# Substitutions in a minibinder against a bacterial UBP-type domain

The target is a bacterial UBP-type domain-containing protein.

Target sequence: MAQECAHLDQIRITDTDKHVCEDCVKTGSSWVHLRLCLSCGHVGCCDSSPNRHASKHFITSGHPLVRSIEAGESWVWCYVDRVVAGELAE

Starting binder sequence: SEIIKEVEKLLDEMHKELKAAKAATAKASPEEKKKAEKKVLEKWAKKMVKPLAGMSQKTISSLMAEKGFTSDQIPQFIAPVQKLLNS

Backbone model:
Amino acid sequence: MAQECAHLDQIRITDTDKHVCEDCVKTGSSWVHLRLCLSCGHVGCCDSSPNRHASKHFITSGHPLVRSIEAGESWVWCYVDRVVAGELAE
Amino acid sequence: SEIIKEVEKLLDEMHKELKAAKAATAKASPEEKKKAEKKVLEKWAKKMVKPLAGMSQKTISSLMAEKGFTSDQIPQFIAPVQKLLNS
Repeated sequence: MAQECAHLDQIRITDTDKHVCEDCVKTGSSWVHLRLCLSCGHVGCCDSSPNRHASKHFITSGHPLVRSIEAGESWVWCYVDRVVAGELAE
Repeated sequence: SEIIKEVEKLLDEMHKELKAAKAATAKASPEEKKKAEKKVLEKWAKKMVKPLAGMSQKTISSLMAEKGFTSDQIPQFIAPVQKLLNS
């Protein structure tokens, strides 16, 4: 309640069966962690990865929310409000 | 305030350690890179839970952004801190 994100109503997609960064596979690049855009379902690589496609997707789309899809992680991050906005099962 | 200055100093040290871990694993497998980064983040979450108690998530995130932490690194630190504060 205390750290509510103002953008939770923009969540449209909460899970994916994708397990690659689709942009990285086009160039044969590697990634470290994968993030799922909760507005449109884009799966991009994390900022520890060479290409940082998840953050680039935020910059170009304005979609505020990502979740981690790494095993054992459940957090949702809001780029705009800069908070962990919640958790999603699985 | 004195608490904010302490947190800023600790964040600088954590950031240096994250950069060192990235450099040390530059040629490692993706799984080894993940493990090294997680180890640093978990270590610092435990070290910082006391000085961060009572600080809002927005304040912590803003301080981290000002220090140059990436948007992806911030939630990877904040989430384990929240779990420790709630346990």

Nothing here comes from experiment: every structure and every effect on binding is a prediction.

## Helices 3 and 4 against the target's strands

Step 1 is S61D/K83R, and the forecast is that it weakens binding greatly. In the parent sequence, S61 hydrogen-bonds to the backbone of target R82, while binder K83 only grazes target E87. The variant has no reliable docked structure. Aspartate may suit that backbone poorly, though the two substitutions cannot be separated.

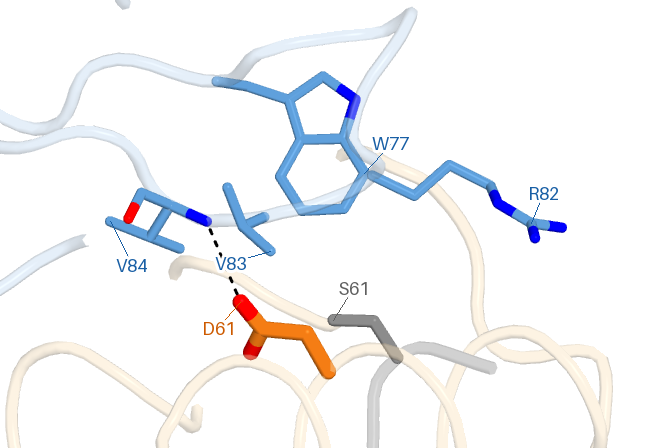
S61D beside target W77, R82, V83 and V84, with the old side chain gray, the new one orange and target residues blue. In every panel, a dashed line is a polar contact in that particular model; the text counts only contacts that most of the models share.

When it comes to step 2, I74L, predicted binding gets better. Either side chain rests on target W77, but with leucine, binder I78 also reaches that ring and binder D72 adds a hydrogen bond to the backbone of target D47. Leucine, which favors helices more than isoleucine does, may seat helix 4 better. This becomes the parent sequence.

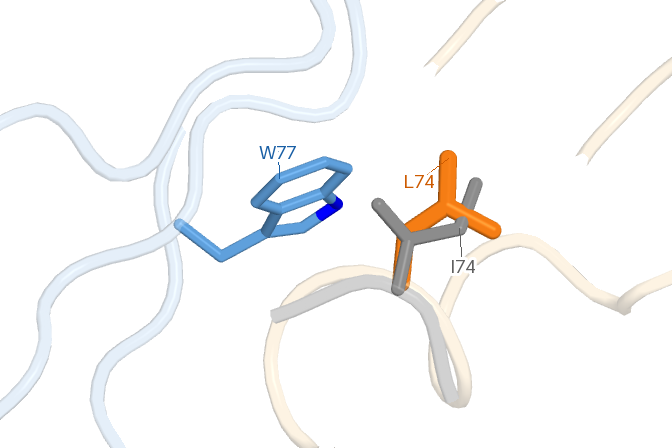
I74L beside target W77.

On this prediction, step 3, Q57M/S61M, would make binding much weaker. Binder Q57 and S61 hydrogen-bond to the backbone of target V84 and R82, respectively. Methionine cannot replace those bonds, which may be why no trustworthy pose emerges. The parent sequence stays.

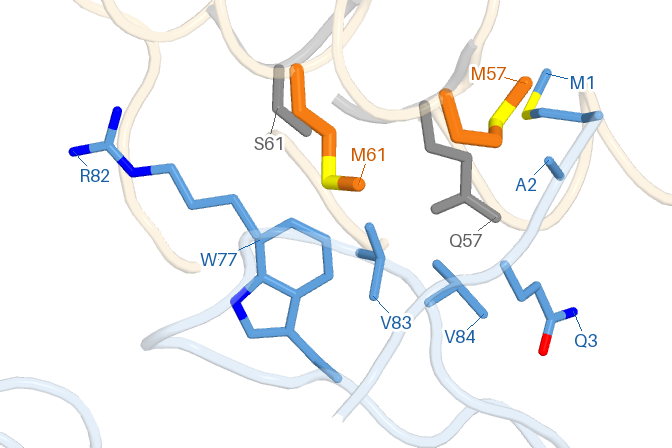
Q57M/S61M laid onto the parent sequence's pose, near target M1, Q3, W77, R82, V83 and V84.

Predicted affinity after step 4, S71P/Q82M/L85M, is improved. Binder P71 keeps serine's contact with target Y79 but loses its backbone hydrogen bond to target D47, and binder K34 loses one to target V32. Binder M82 extends glutamine's contact with target M1 to V84, while position 85 stays clear. Added hydrophobic packing, or proline steadying the start of helix 4, may outweigh the losses. All three carry forward.

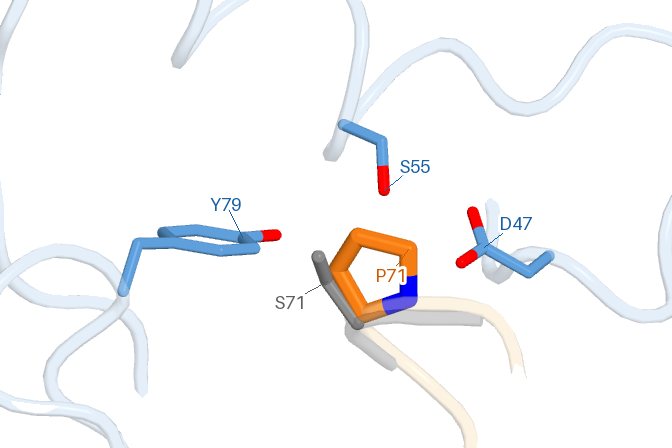
S71P beside target D47, S55 and Y79.

## The loop and its flanking helices

In step 5, the T70N/P75A/V81L variant shows sharply reduced predicted binding. Binder N70 lacks threonine's hydrogen bond to target D47, and binder D72 loses one to the same residue's backbone. A75 still touches target W75 and W77, and position 81 makes no lasting contact. A looser hold on D47 may be responsible, despite a new salt bridge from binder K38 to target E73. None is kept.

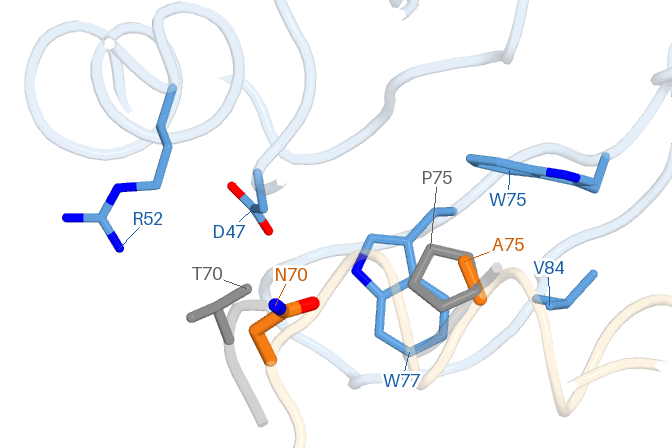
T70N/P75A near target D47, R52, W75, W77 and V84.

Step 6, Q57S/K58W/M82K, seems to hurt badly in the prediction. The short S57 retains target V83 but loses Q3 and V84, including the backbone hydrogen bond. W58 merely touches V83 as lysine did, binder K82 leaves target M1 and V84, and binder I78 slips off target W77. Uncovering this hydrophobic surface is a plausible cost, and the parent sequence stands.

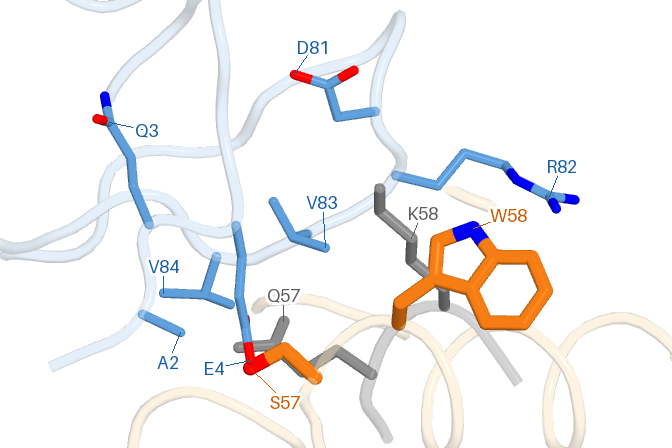
Q57S/K58W near target Q3, E4, D81, R82, V83 and V84.

The expectation for step 7, Q73K/P75I/M82L, is that it weakens binding greatly. Binder I75 and L82 keep their predecessors' partners, and K73 gives up only a glancing contact with target D47. Elsewhere, binder K34, E37 and T70 lose interactions with target V32, S48 and D47, although binder D72 gains a bond to S48. This suggests a shifted fit, with no single culprit. The variant is dropped.

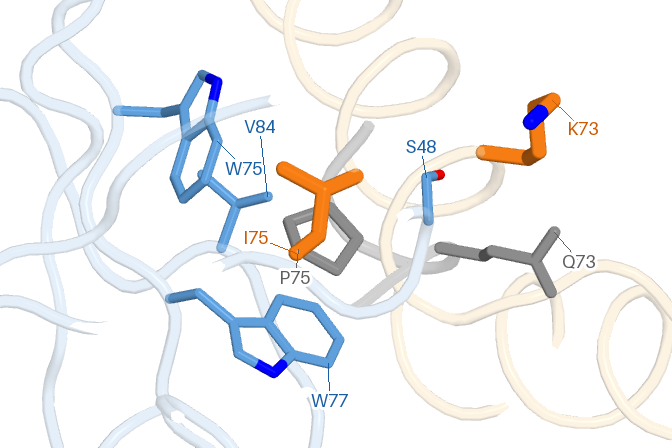
Q73K/P75I near target S48, W75, W77 and V84.

With step 8, Q57V/T70Y/M82W, modelled binding gets much worse. Binder V57 keeps only target Q3, Y70 reaches target R52 but loses the hydrogen bond to D47, and W82 touches target M1 without V84. Binder I78 also leaves target W77. The larger rings apparently cannot make up for these losses, so the parent sequence remains.

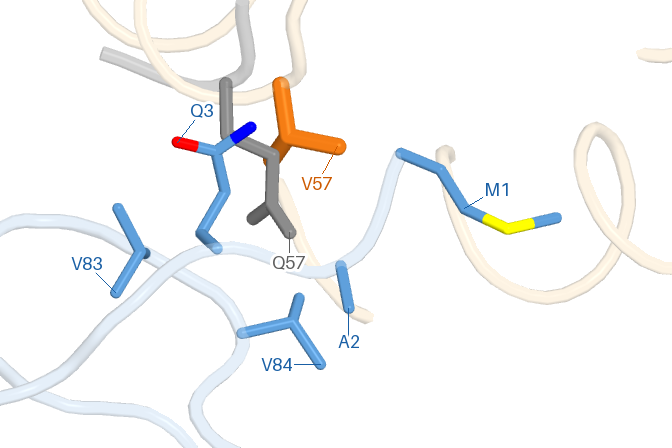
Q57V near target M1, A2, Q3, V83 and V84.

## Helix 2 and the surrounding contacts

Step 9, K34R/K58L, would make binding far weaker on this prediction. Binder R34 still lies against target V32 and H33 but loses lysine's salt bridge to target E70, so preserving a charge need not preserve its pairing. L58 only brushes target V83, where lysine packed. Either loss could matter, and neither substitution is kept.

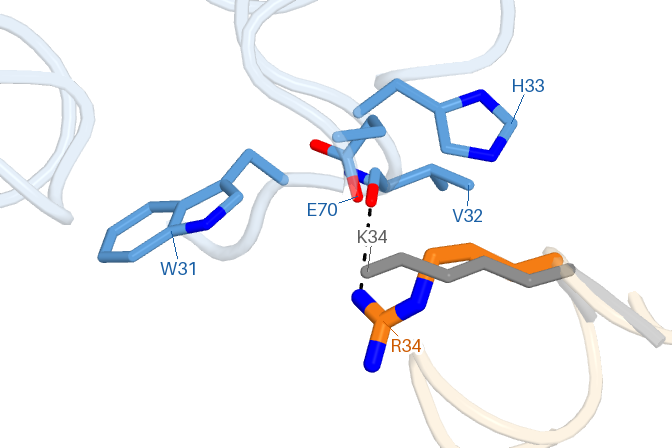
K34R beside target W31, V32, H33 and E70.

Computed affinity after step 10, K33I/M82L, is improved. The partners are unchanged: binder 33 meets target V32, and binder 82 meets target M1 and V84. Branched hydrophobic side chains may fit these surfaces more snugly, though the contacts do not establish why or which substitution helps. M82L also appeared in step 7, a reminder that a substitution's companions matter. Both join the parent sequence.

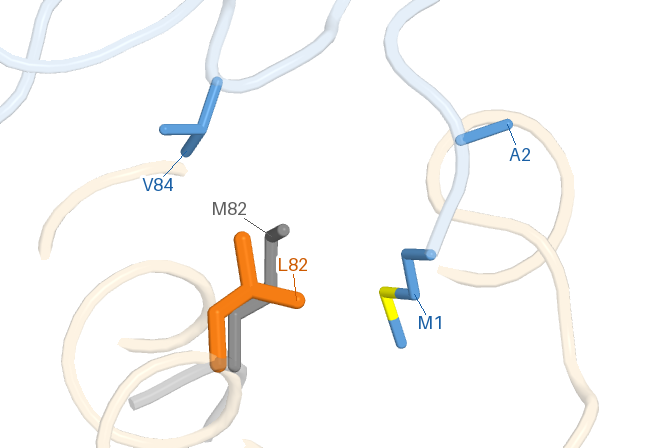
M82L beside target M1, A2 and V84.

In step 11, the A65S variant shows essentially unchanged predicted binding. Serine turns a faint contact with target R82 into a hydrogen bond. Such a bond may only replace one to water, bringing little net gain. The parent sequence keeps alanine.

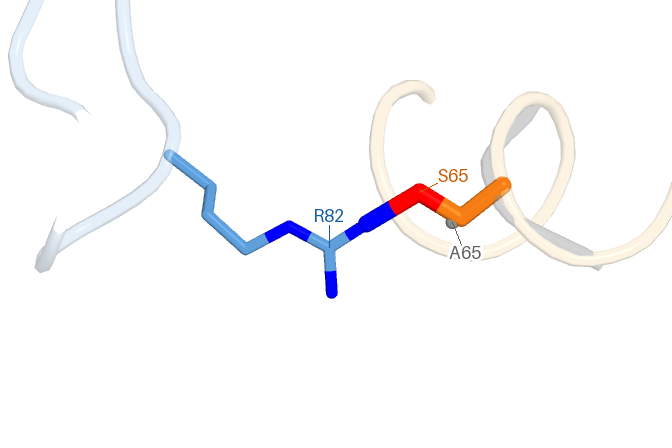
A65S beside target R82.

Step 12, K34F/L74A, seems to hurt severely in the model. Binder F34 retains target H33 but loses V32 and the E70 salt bridge. The smaller A74 still touches target W77, but binder I78 no longer does, and binder I33 leaves V32. Both patches appear to loosen, and the pair is discarded.

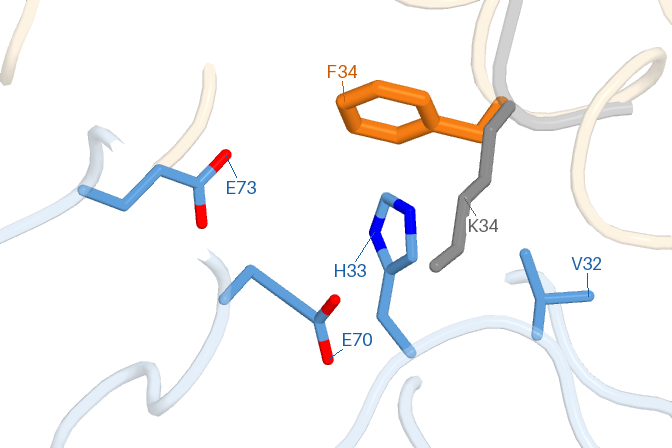
K34F beside target V32, H33, E70 and E73.

## The tryptophan patch and target V32

The forecast for step 13, L74I/P75I/Q76D, is that it weakens binding greatly. Both isoleucines keep their tryptophan contacts, but L74I undoes step 2, and binder D76 sits near the similarly charged target E73. Helix 2 also rearranges: K34 exchanges its salt bridge to target E70 for an unfavorable approach to target R35, while I33 and E37 lose their partners. Repulsion may contribute. The parent sequence stays.

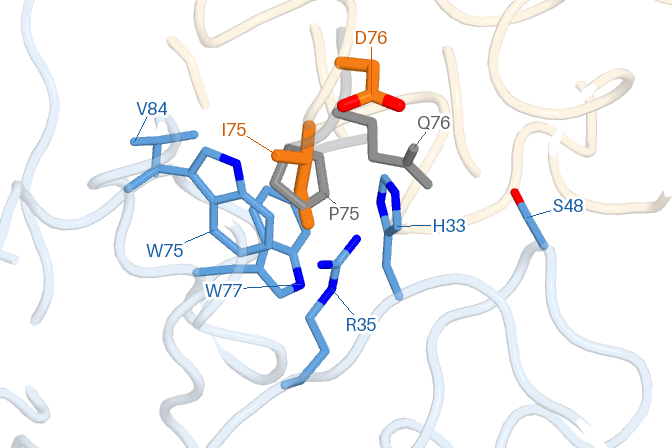
P75I/Q76D near target H33, R35, S48, W75, W77 and V84.

As for step 14, D72E/P75D/I78A, predicted binding gets much worse, with no dependable pose. In the parent sequence, D72 forms a salt bridge with target R35 and hydrogen-bonds to target D47, while P75 and I78 cover target W75, W77 and V84 between them. Lengthening the acid, putting charge against the rings and shrinking I78 could each do damage. None carries forward.

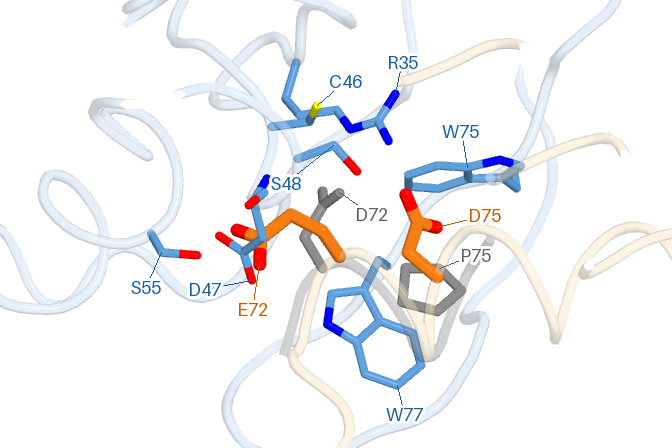
D72E/P75D laid onto the parent sequence's pose, near target R35, C46, D47, S48, W75 and W77.

On this prediction, step 15, I33L, would make binding about the same. Leucine contacts target V32 as isoleucine does, suggesting that this spot accepts either shape. Isoleucine stays.

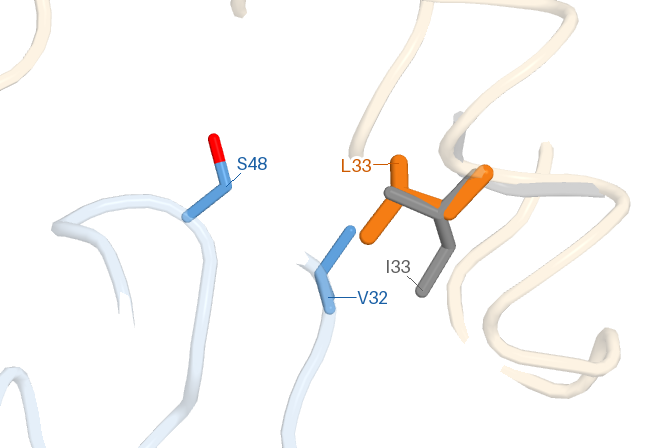
I33L beside target V32 and S48.

Expected affinity after step 16, K34E/E37K/I60V, is greatly reduced. Binder E34 and K37 both hydrogen-bond to target S48, but the salt bridge to target E70 disappears, and V60 hardly reaches target M1. Binder I33 leaves target V32 and binder T70 leaves target D47. A new salt bridge from binder K38 to target E73 apparently cannot compensate, and the parent sequence is retained.

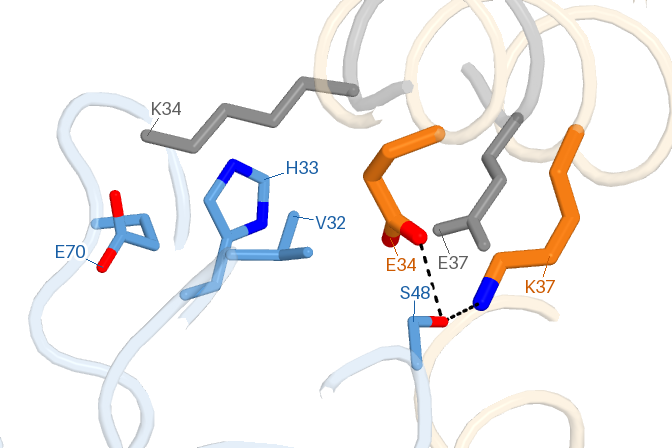
K34E/E37K near target V32, H33, S48 and E70.

## What the target wants from a binder

The best design is the parent sequence from step 10, carrying K33I/S71P/I74L/Q82L/L85M. It is predicted to bind far better than the start, with a confidently modelled interface.

Its sequence: SEIIKEVEKLLDEMHKELKAAKAATAKASPEEIKKAEKKVLEKWAKKMVKPLAGMSQKTISSLMAEKGFTPDQLPQFIAPVLKLMNS

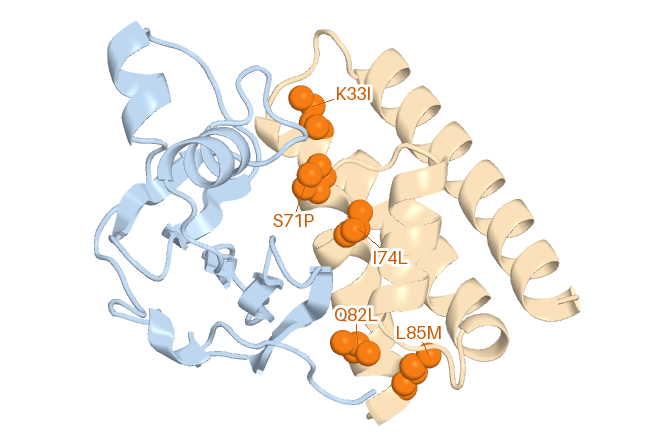
The complex, with the target pale blue, the binder pale orange and side chains that differ from the start as orange spheres.

The predictions favor a hydrophobic face on helix 4: P71 against target Y79; L74, P75, I78 and A79 over target W75 and W77; and leucine or methionine at binder 82 against target M1 and V84. On helix 2, either isoleucine or leucine at position 33 suits target V32.

They also favor precisely placed polar side chains. Binder Q57 and S61 bond to the backbone of target V84 and R82, binder T70 and D72 engage target D47, D72 pairs with target R35, and binder K34 pairs with target E70.

The predictions argue against replacing those polar residues or P75, putting charge on the hydrophobic face, or shrinking its side chains. These warnings come from combined substitutions, so each position's share remains uncertain.